Mutations in a nanobody directed at a Chryseobacterium DUF5640 domain-containing protein

Target sequence: MKKLIFTLSLVVLPLFSCSSSDNDEQTTNPTTVNNKINPPAWIIGKWTSYLGDTAYQSYTFSNGDIVMSMGGYSQSYKYIADNGGYSQTSSDTEFTFILANGGVSQIFKFKKVTATKLNFDNGNSITEFIKE

Starting nanobody (VHH) sequence: QVQLVESGGGLVQAGGSLRLSCAASRSNISFLPMGWYRQAPGKQRELVADIFPDGKPIYADSVKGRFTIARDNAKNTAYLQMNSLKPEDTAVYYCNAMDLKVFNLSLWGQGTQVTVSS

Here is the predicted structure of the unmutated complex.
Amino acid sequence: MKKLIFTLSLVVLPLFSCSSSDNDEQTTNPTTVNNKINPPAWIIGKWTSYLGDTAYQSYTFSNGDIVMSMGGYSQSYKYIADNGGYSQTSSDTEFTFILANGGVSQIFKFKKVTATKLNFDNGNSITEFIKE
Amino acid sequence: QVQLVESGGGLVQAGGSLRLSCAASRSNISFLPMGWYRQAPGKQRELVADIFPDGKPIYADSVKGRFTIARDNAKNTAYLQMNSLKPEDTAVYYCNAMDLKVFNLSLWGQGTQVTVSS
Repeated sequence: MKKLIFTLSLVVLPLFSCSSSDNDEQTTNPTTVNNKINPPAWIIGKWTSYLGDTAYQSYTFSNGDIVMSMGGYSQSYKYIADNGGYSQTSSDTEFTFILANGGVSQIFKFKKVTATKLNFDNGNSITEFIKE
Repeated sequence: QVQLVESGGGLVQAGGSLRLSCAASRSNISFLPMGWYRQAPGKQRELVADIFPDGKPIYADSVKGRFTIARDNAKNTAYLQMNSLKPEDTAVYYCNAMDLKVFNLSLWGQGTQVTVSS
């Protein structure tokens, strides 16, 4: 009355089937979460600079995009980032990104002043932005 | 890339007037916001006025009613008319252009000195 045995057939078999099935179907990810543009949580939202009482320039930070708005014009930086023209560094108080395209590059430096105020340093001036 | 050259600075008595010009070359300014900044010794460069491609101007509160920004796209030139000048307007004035289609690339002239004596 001895049993067996069995179980050596062991289940390890499933491992083989996993390894060979994916080659032609390159992982396509229609909803990629691998965003190069990944601003820190404290800068997410829309921030506007003013000259007097008049809105001048805005930056809208989101996961996967940065949008600049000025004078009824807006531009998303997602395309540049998707084509390798973006890098960033961040901390609890600073967010810096660099855009590069066609031999031109520009650095964007934002420093947290309060929960609703940023300073933008463009190398020549510092401009206050207010959270909307 | 556009190149910018400022002119029209100089020494003027308080209450006087100057007209700054910013001549652009190598590119057409018709689709660029054009601005004037100023920097006094020991201070940060500050925006004074900007004029959008559609001709709408904006001004710092300190210059409203005294300064007028304009653009002449046919001459590829921006202007800052400065009236009722005060000693506190003394600074180096810089022309700025932004290429909104190239991630707001900021382009600067070399600056022109404005000195307002009392």

Residues are numbered sequentially along each chain, not by an antibody scheme. All structures and binding changes described here were computed, and none was observed experimentally.

The site lay mainly on the target's strands. Nanobody CDR2 and nearby framework residues covered target L51, T54 and Y56, while CDR3 extended from target M68, M70 and Y73 to a patch around I80, L99 and V104. The polar target residues Q106, N122 and N124 lay along one side. Each design was made from the running best, initially the starting nanobody, and compared with it. Mutations always refer to the nanobody.

Design 1. F103T replaced a CDR3 phenylalanine that lay against target Y77, I80, L99 to N101 and V104 to Q106. Following this mutation, the nanobody was predicted to bind less tightly. Threonine reached only target I80 and N101, the pose shifted, and framework contacts with target L51, N124 and I126 were lost. A short, polar side chain probably left too much of this patch uncovered.

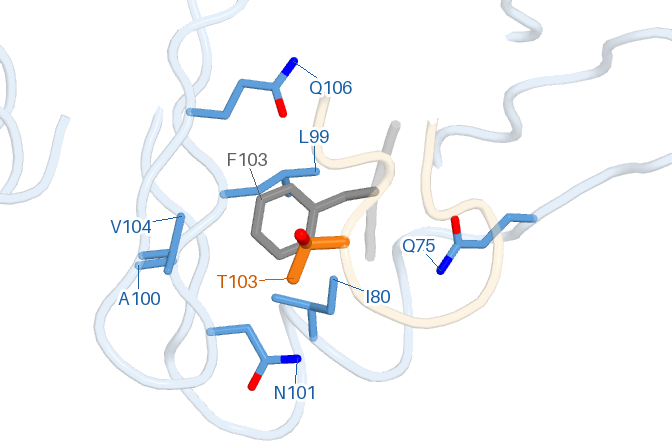
F103T near target I80, L99, N101 and V104, with the old side chain in gray, the new one in orange and target residues in blue. Only one of the repeated predictions is pictured each time, with dashes for its possible hydrogen bonds; the text follows the consensus of the predictions, so the two can differ.

Design 2. F52N removed a CDR2 ring resting on target Y56, M70 and G71, and F103M replaced the ring at the target's L99 patch. In this variant, predicted recognition of the target was far poorer. The nanobody could not be placed reliably, so its new contacts were unknown. Losing aromatic surface at separate parts of the interface may have been too costly, but the mutations' effects could not be separated.

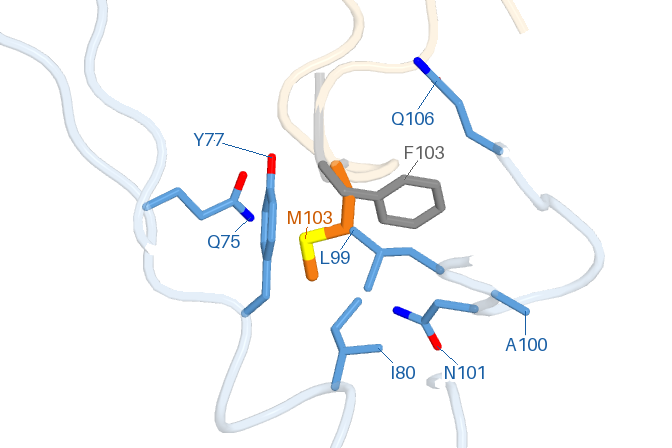
F103M near target Y77, I80 and L99, with the variant laid onto the earlier design's pose.

Design 3. Y59F altered a CDR2 residue that only grazed target L51 and G52. It was paired with L100S in CDR3, where leucine lay against target Y73 and bonded to it through a backbone hydrogen bond. The pair made predicted binding much weaker, and no dependable pose emerged. Shortening the leucine was the more drastic chemical change, although neither mutation was tested alone.

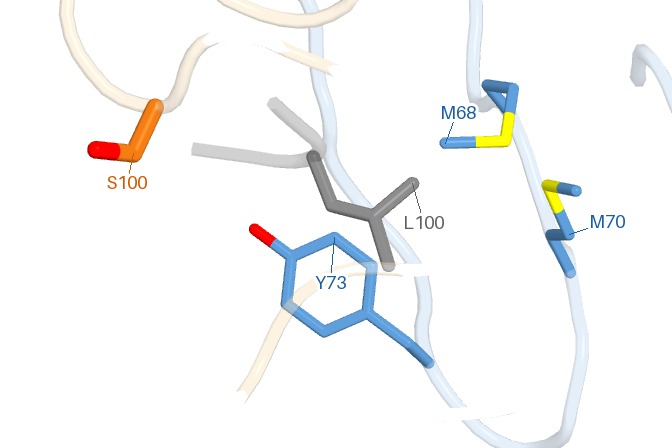
L100S near target M68, M70 and Y73, with the variant laid onto the earlier design's pose.

Design 4. D50Y replaced a CDR2 aspartate that touched target Y56 and hydrogen-bonded to it. This nanobody was expected to bind about as tightly as the running best. Tyrosine gave up the hydrogen bond but lay against target Y56 and M70, so added packing may have offset the loss. The starting nanobody remained the running best.

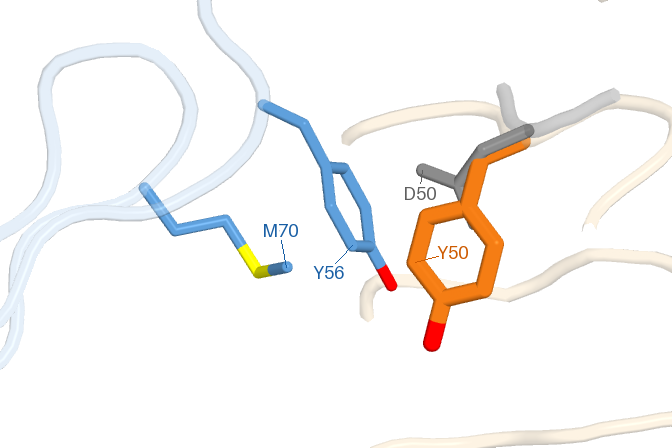
D50Y beside target Y56 and M70.

Design 5. F103L changed the residue covering the target's L99 patch, and S106E replaced a CDR3 serine linked to target Q106 by a backbone hydrogen bond. In this variant, predicted recognition was better. Leucine released target Y77, I80 and S105 but retained L99 to N101, V104 and Q106, while glutamate hydrogen-bonded to target N122 and N124. Nanobody L100 also gained contact with target M68 and M70, and nanobody N104 bonded to target Y59. Leucine plausibly preserved the hydrophobic fit while the longer glutamate reached the asparagine amides, but neither could be credited alone. Both were carried forward in the new running best.

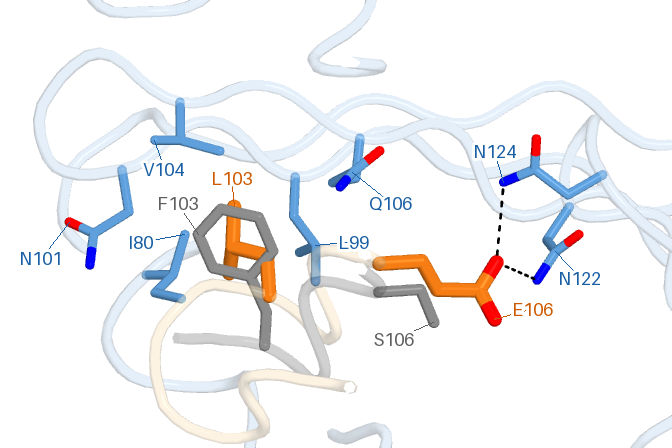
F103L and S106E with target L99, V104, Q106, N122 and N124.

Design 6. V102T put a hydroxyl in place of a methyl group on a CDR3 valine touching target V104. It made predicted binding weaker. Threonine left target V104 and only brushed Q75, and nanobody L100 lost contact with target M68 and M70. Because the two side chains are similar in shape, polarity was the likely cause.

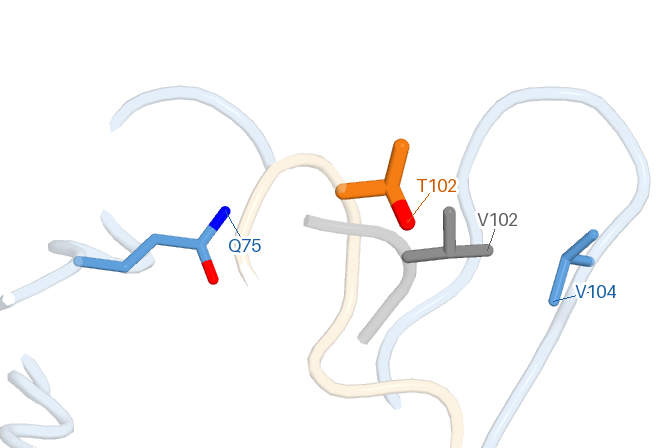
V102T near target Q75 and V104.

Design 7. D50V replaced the aspartate, which in the running best touched target Y56 without hydrogen-bonding to it. Following D50V, the nanobody was predicted to bind more tightly. Valine kept the Y56 contact and added none. Removing a poorly compensated carboxylate from beside an aromatic ring may have helped, although tyrosine had also removed it without benefit, in a different background and with more bulk. This design became the running best.

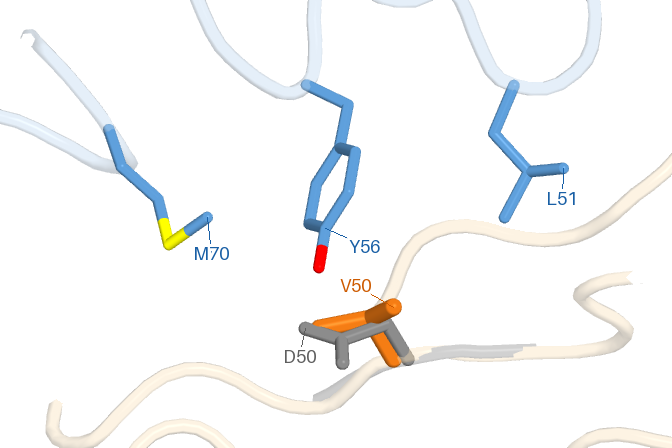
D50V near target L51, Y56 and M70.

Design 8. P33H replaced a CDR1 proline resting on target M70. Modelled recognition was poorer in this variant. Histidine still touched target M70, but nanobody V102 lost its contact with target V104. The larger, more polar ring may have disturbed the neighboring CDR3, though the contacts gave no firm explanation.

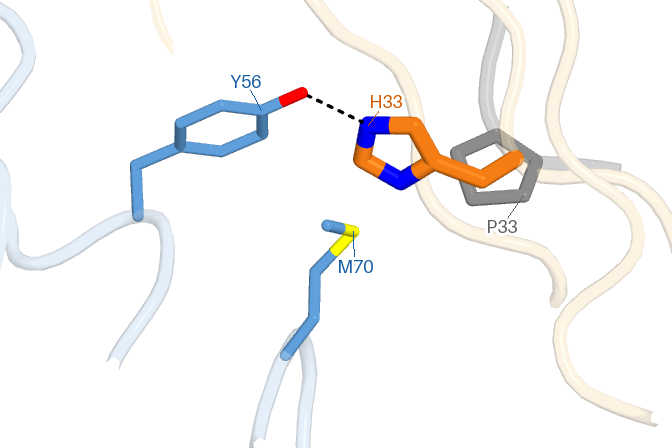
P33H beside target Y56 and M70.

Design 9. P33H, at the contact with target M70, was combined with N104Y, which replaced a CDR3 asparagine then hydrogen-bonded to target Y77. Together they left predicted binding essentially unchanged. Histidine again touched target M70, while tyrosine lay against target L99 and F108, with a backbone hydrogen bond to Q106. Since P33H alone had been unfavorable, the tyrosine's hydrophobic contacts probably compensated for it. Neither mutation was retained.

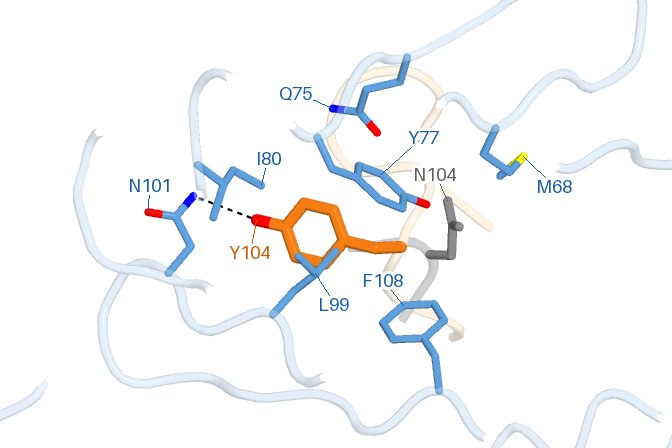
N104Y among target M68, Y77, L99 and F108.

Design 10. L103T replaced the leucine covering target L99 to N101, V104 and Q106. The resulting nanobody was expected to bind less tightly. Threonine made only marginal contact with target N101, and the hydrogen bonds from nanobody N104 to target Y77 and from nanobody E106 to target N124 disappeared. As in design 1, threonine appeared too small and polar for this patch.

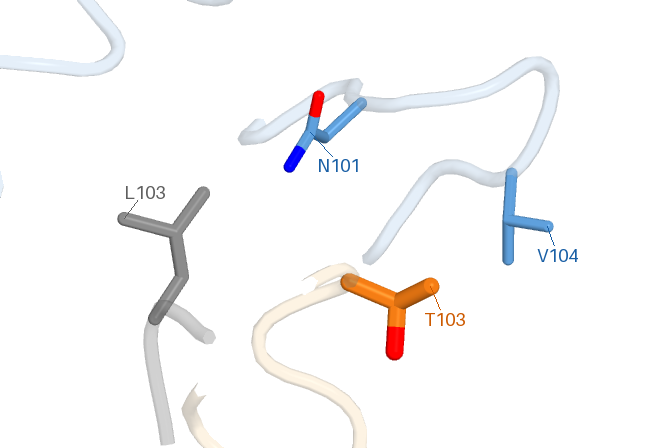
L103T near target N101 and V104, with the old nanobody laid onto the new pose.

Design 11. I58L exchanged a CDR2 residue lying across target L51, T54 and Y56 for its isomer. Predicted recognition was intact. Leucine met the same target residues, suggesting that this surface accepted either branching pattern. The running best kept its isoleucine.

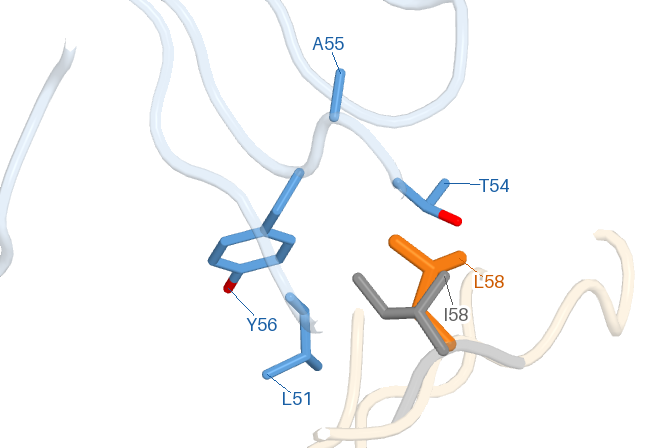
I58L against target L51, T54 and Y56.

Design 12. L107N altered a CDR3 leucine that had no persistent contact with the target. It made computed binding much weaker. Asparagine had no lasting contact either, but the pose moved, and nanobody V102, N104 and E106 lost their interactions with target V104, Y77 and N122, respectively. The leucine may have supported the shape of CDR3 by packing within the nanobody.

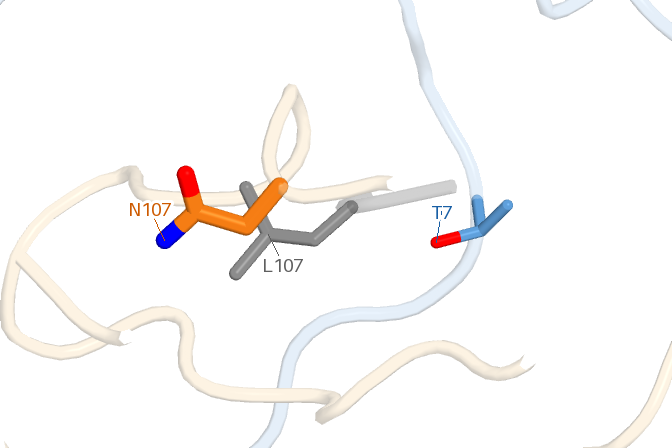
L107N, shown with target T7.

Design 13. L100M replaced the leucine resting on target M70 and Y73. Following L100M, the nanobody was predicted to bind about as tightly as the running best. Methionine kept those partners and added target M68 and a backbone hydrogen bond to Q75. It appeared to be an equivalent hydrophobic filler whose extra contacts brought no clear gain, and it was not adopted.

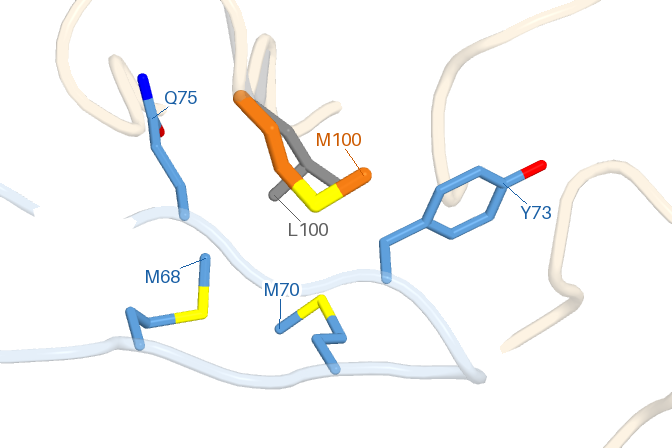
L100M among target M68, M70, Y73 and Q75.

Design 14. V102T was tested again, now with valine at nanobody position 50, and the original V102 still touched target V104. Predicted recognition was poorer. Threonine barely reached target V104, and no other contact changed. This supported a local preference for a nonpolar side chain.

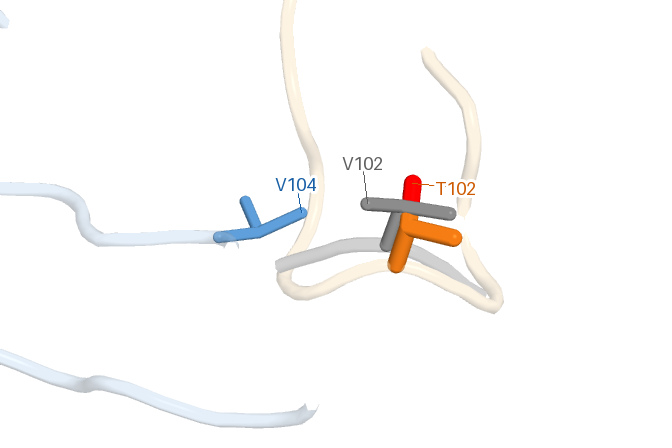
V102T beside target V104.

Design 15. L100R introduced a charge where leucine had covered target M70 and Y73. It made modelled binding weaker. Arginine stayed against target Y73 but lost M70. Given that methionine was tolerated here, the likely problem was a guanidinium group poorly suited to this nonpolar surface.

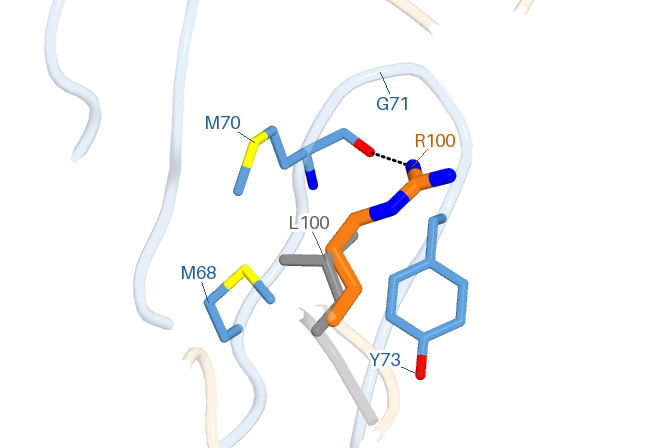
L100R near target M68, M70, G71 and Y73.

Design 16. Y59M changed the tyrosine at the fringe of target L51 and G52, and E106H replaced the glutamate bonded to target N122 and N124. With these mutations, the nanobody was expected to bind less tightly. Methionine only skimmed target L51, and histidine lost the hydrogen bonds and scarcely met target N122. That loss was a plausible cause, but Y59M may have contributed.

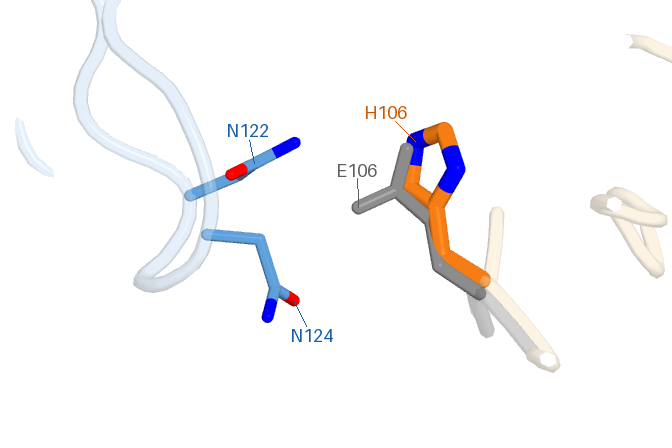
E106H near target N122 and N124.

Design 17. F52N removed the ring on target Y56, M70 and G71, and E106N shortened the residue bonded to target N122 and N124. In this variant, predicted recognition was poorer. Nanobody N52 retained only target G71, nanobody N106 made glancing contact with target Q106 and N122, and nanobody I58 lost target Y56. Reduced packing, lost hydrogen bonds or both could have been responsible.

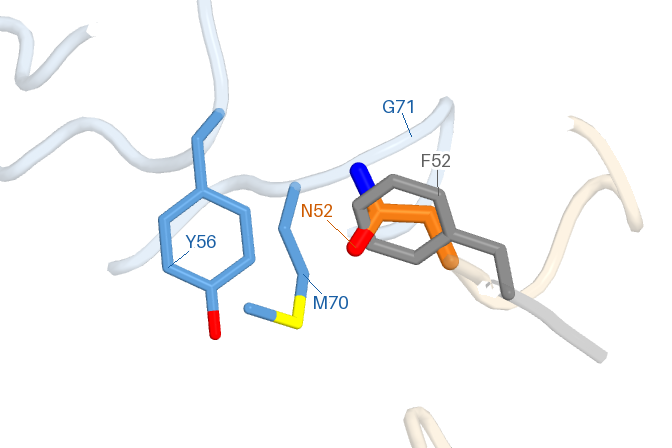
F52N near target Y56, M70 and G71.

Design 18. V50K replaced the valine touching target Y56. It made predicted binding stronger, and the design became the running best. Lysine also lay against target Y56, with no new salt bridge or hydrogen bond. A close approach between the like charges of nanobody D61 and target D53 disappeared, as did the bond from nanobody E106 to target N124. Lysine's methylene chain may have suited the ring while its charge eased local repulsion, but the contacts did not settle this.

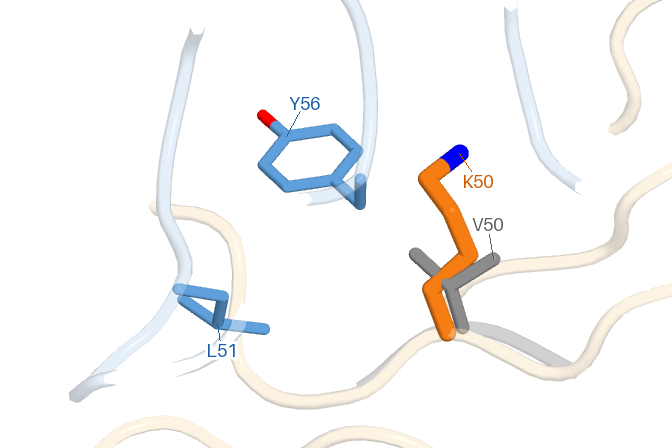
V50K near target L51 and Y56.

Design 18 was the best overall. It differed from the start by D50K, F103L and S106E, had a confidently modelled interface, and was predicted to bind far more strongly.

Final sequence: QVQLVESGGGLVQAGGSLRLSCAASRSNISFLPMGWYRQAPGKQRELVAKIFPDGKPIYADSVKGRFTIARDNAKNTAYLQMNSLKPEDTAVYYCNAMDLKVLNLELWGQGTQVTVSS

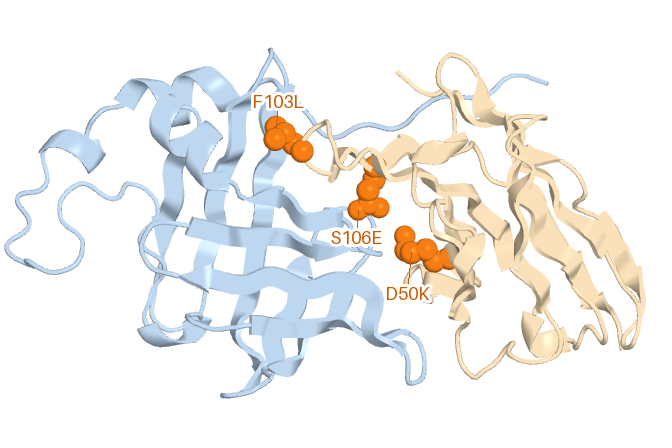
The final complex, with the target in pale blue, the nanobody in pale orange and the side chains that differ from the start as orange spheres.

Overall, the predictions favored hydrophobic coverage of the target's strands. At the patch around target L99 and V104, they favored a sizeable nonpolar residue such as leucine at nanobody position 103, with valine at 102. Target M70 and Y73 suited leucine or methionine at nanobody position 100, and proline was preferred to histidine at 33. Around target L51 and Y56, nanobody position 58 accepted isoleucine or leucine, and position 50 did best with lysine, followed by valine. Nanobody F52 over target Y56 and M70, and E106 bonding to target N122, appeared worth keeping, although both were changed only alongside other mutations. The predictions argued against threonine at nanobody positions 102 and 103, arginine at 100, and asparagine in place of L107, which mattered despite having no steady contact with the target.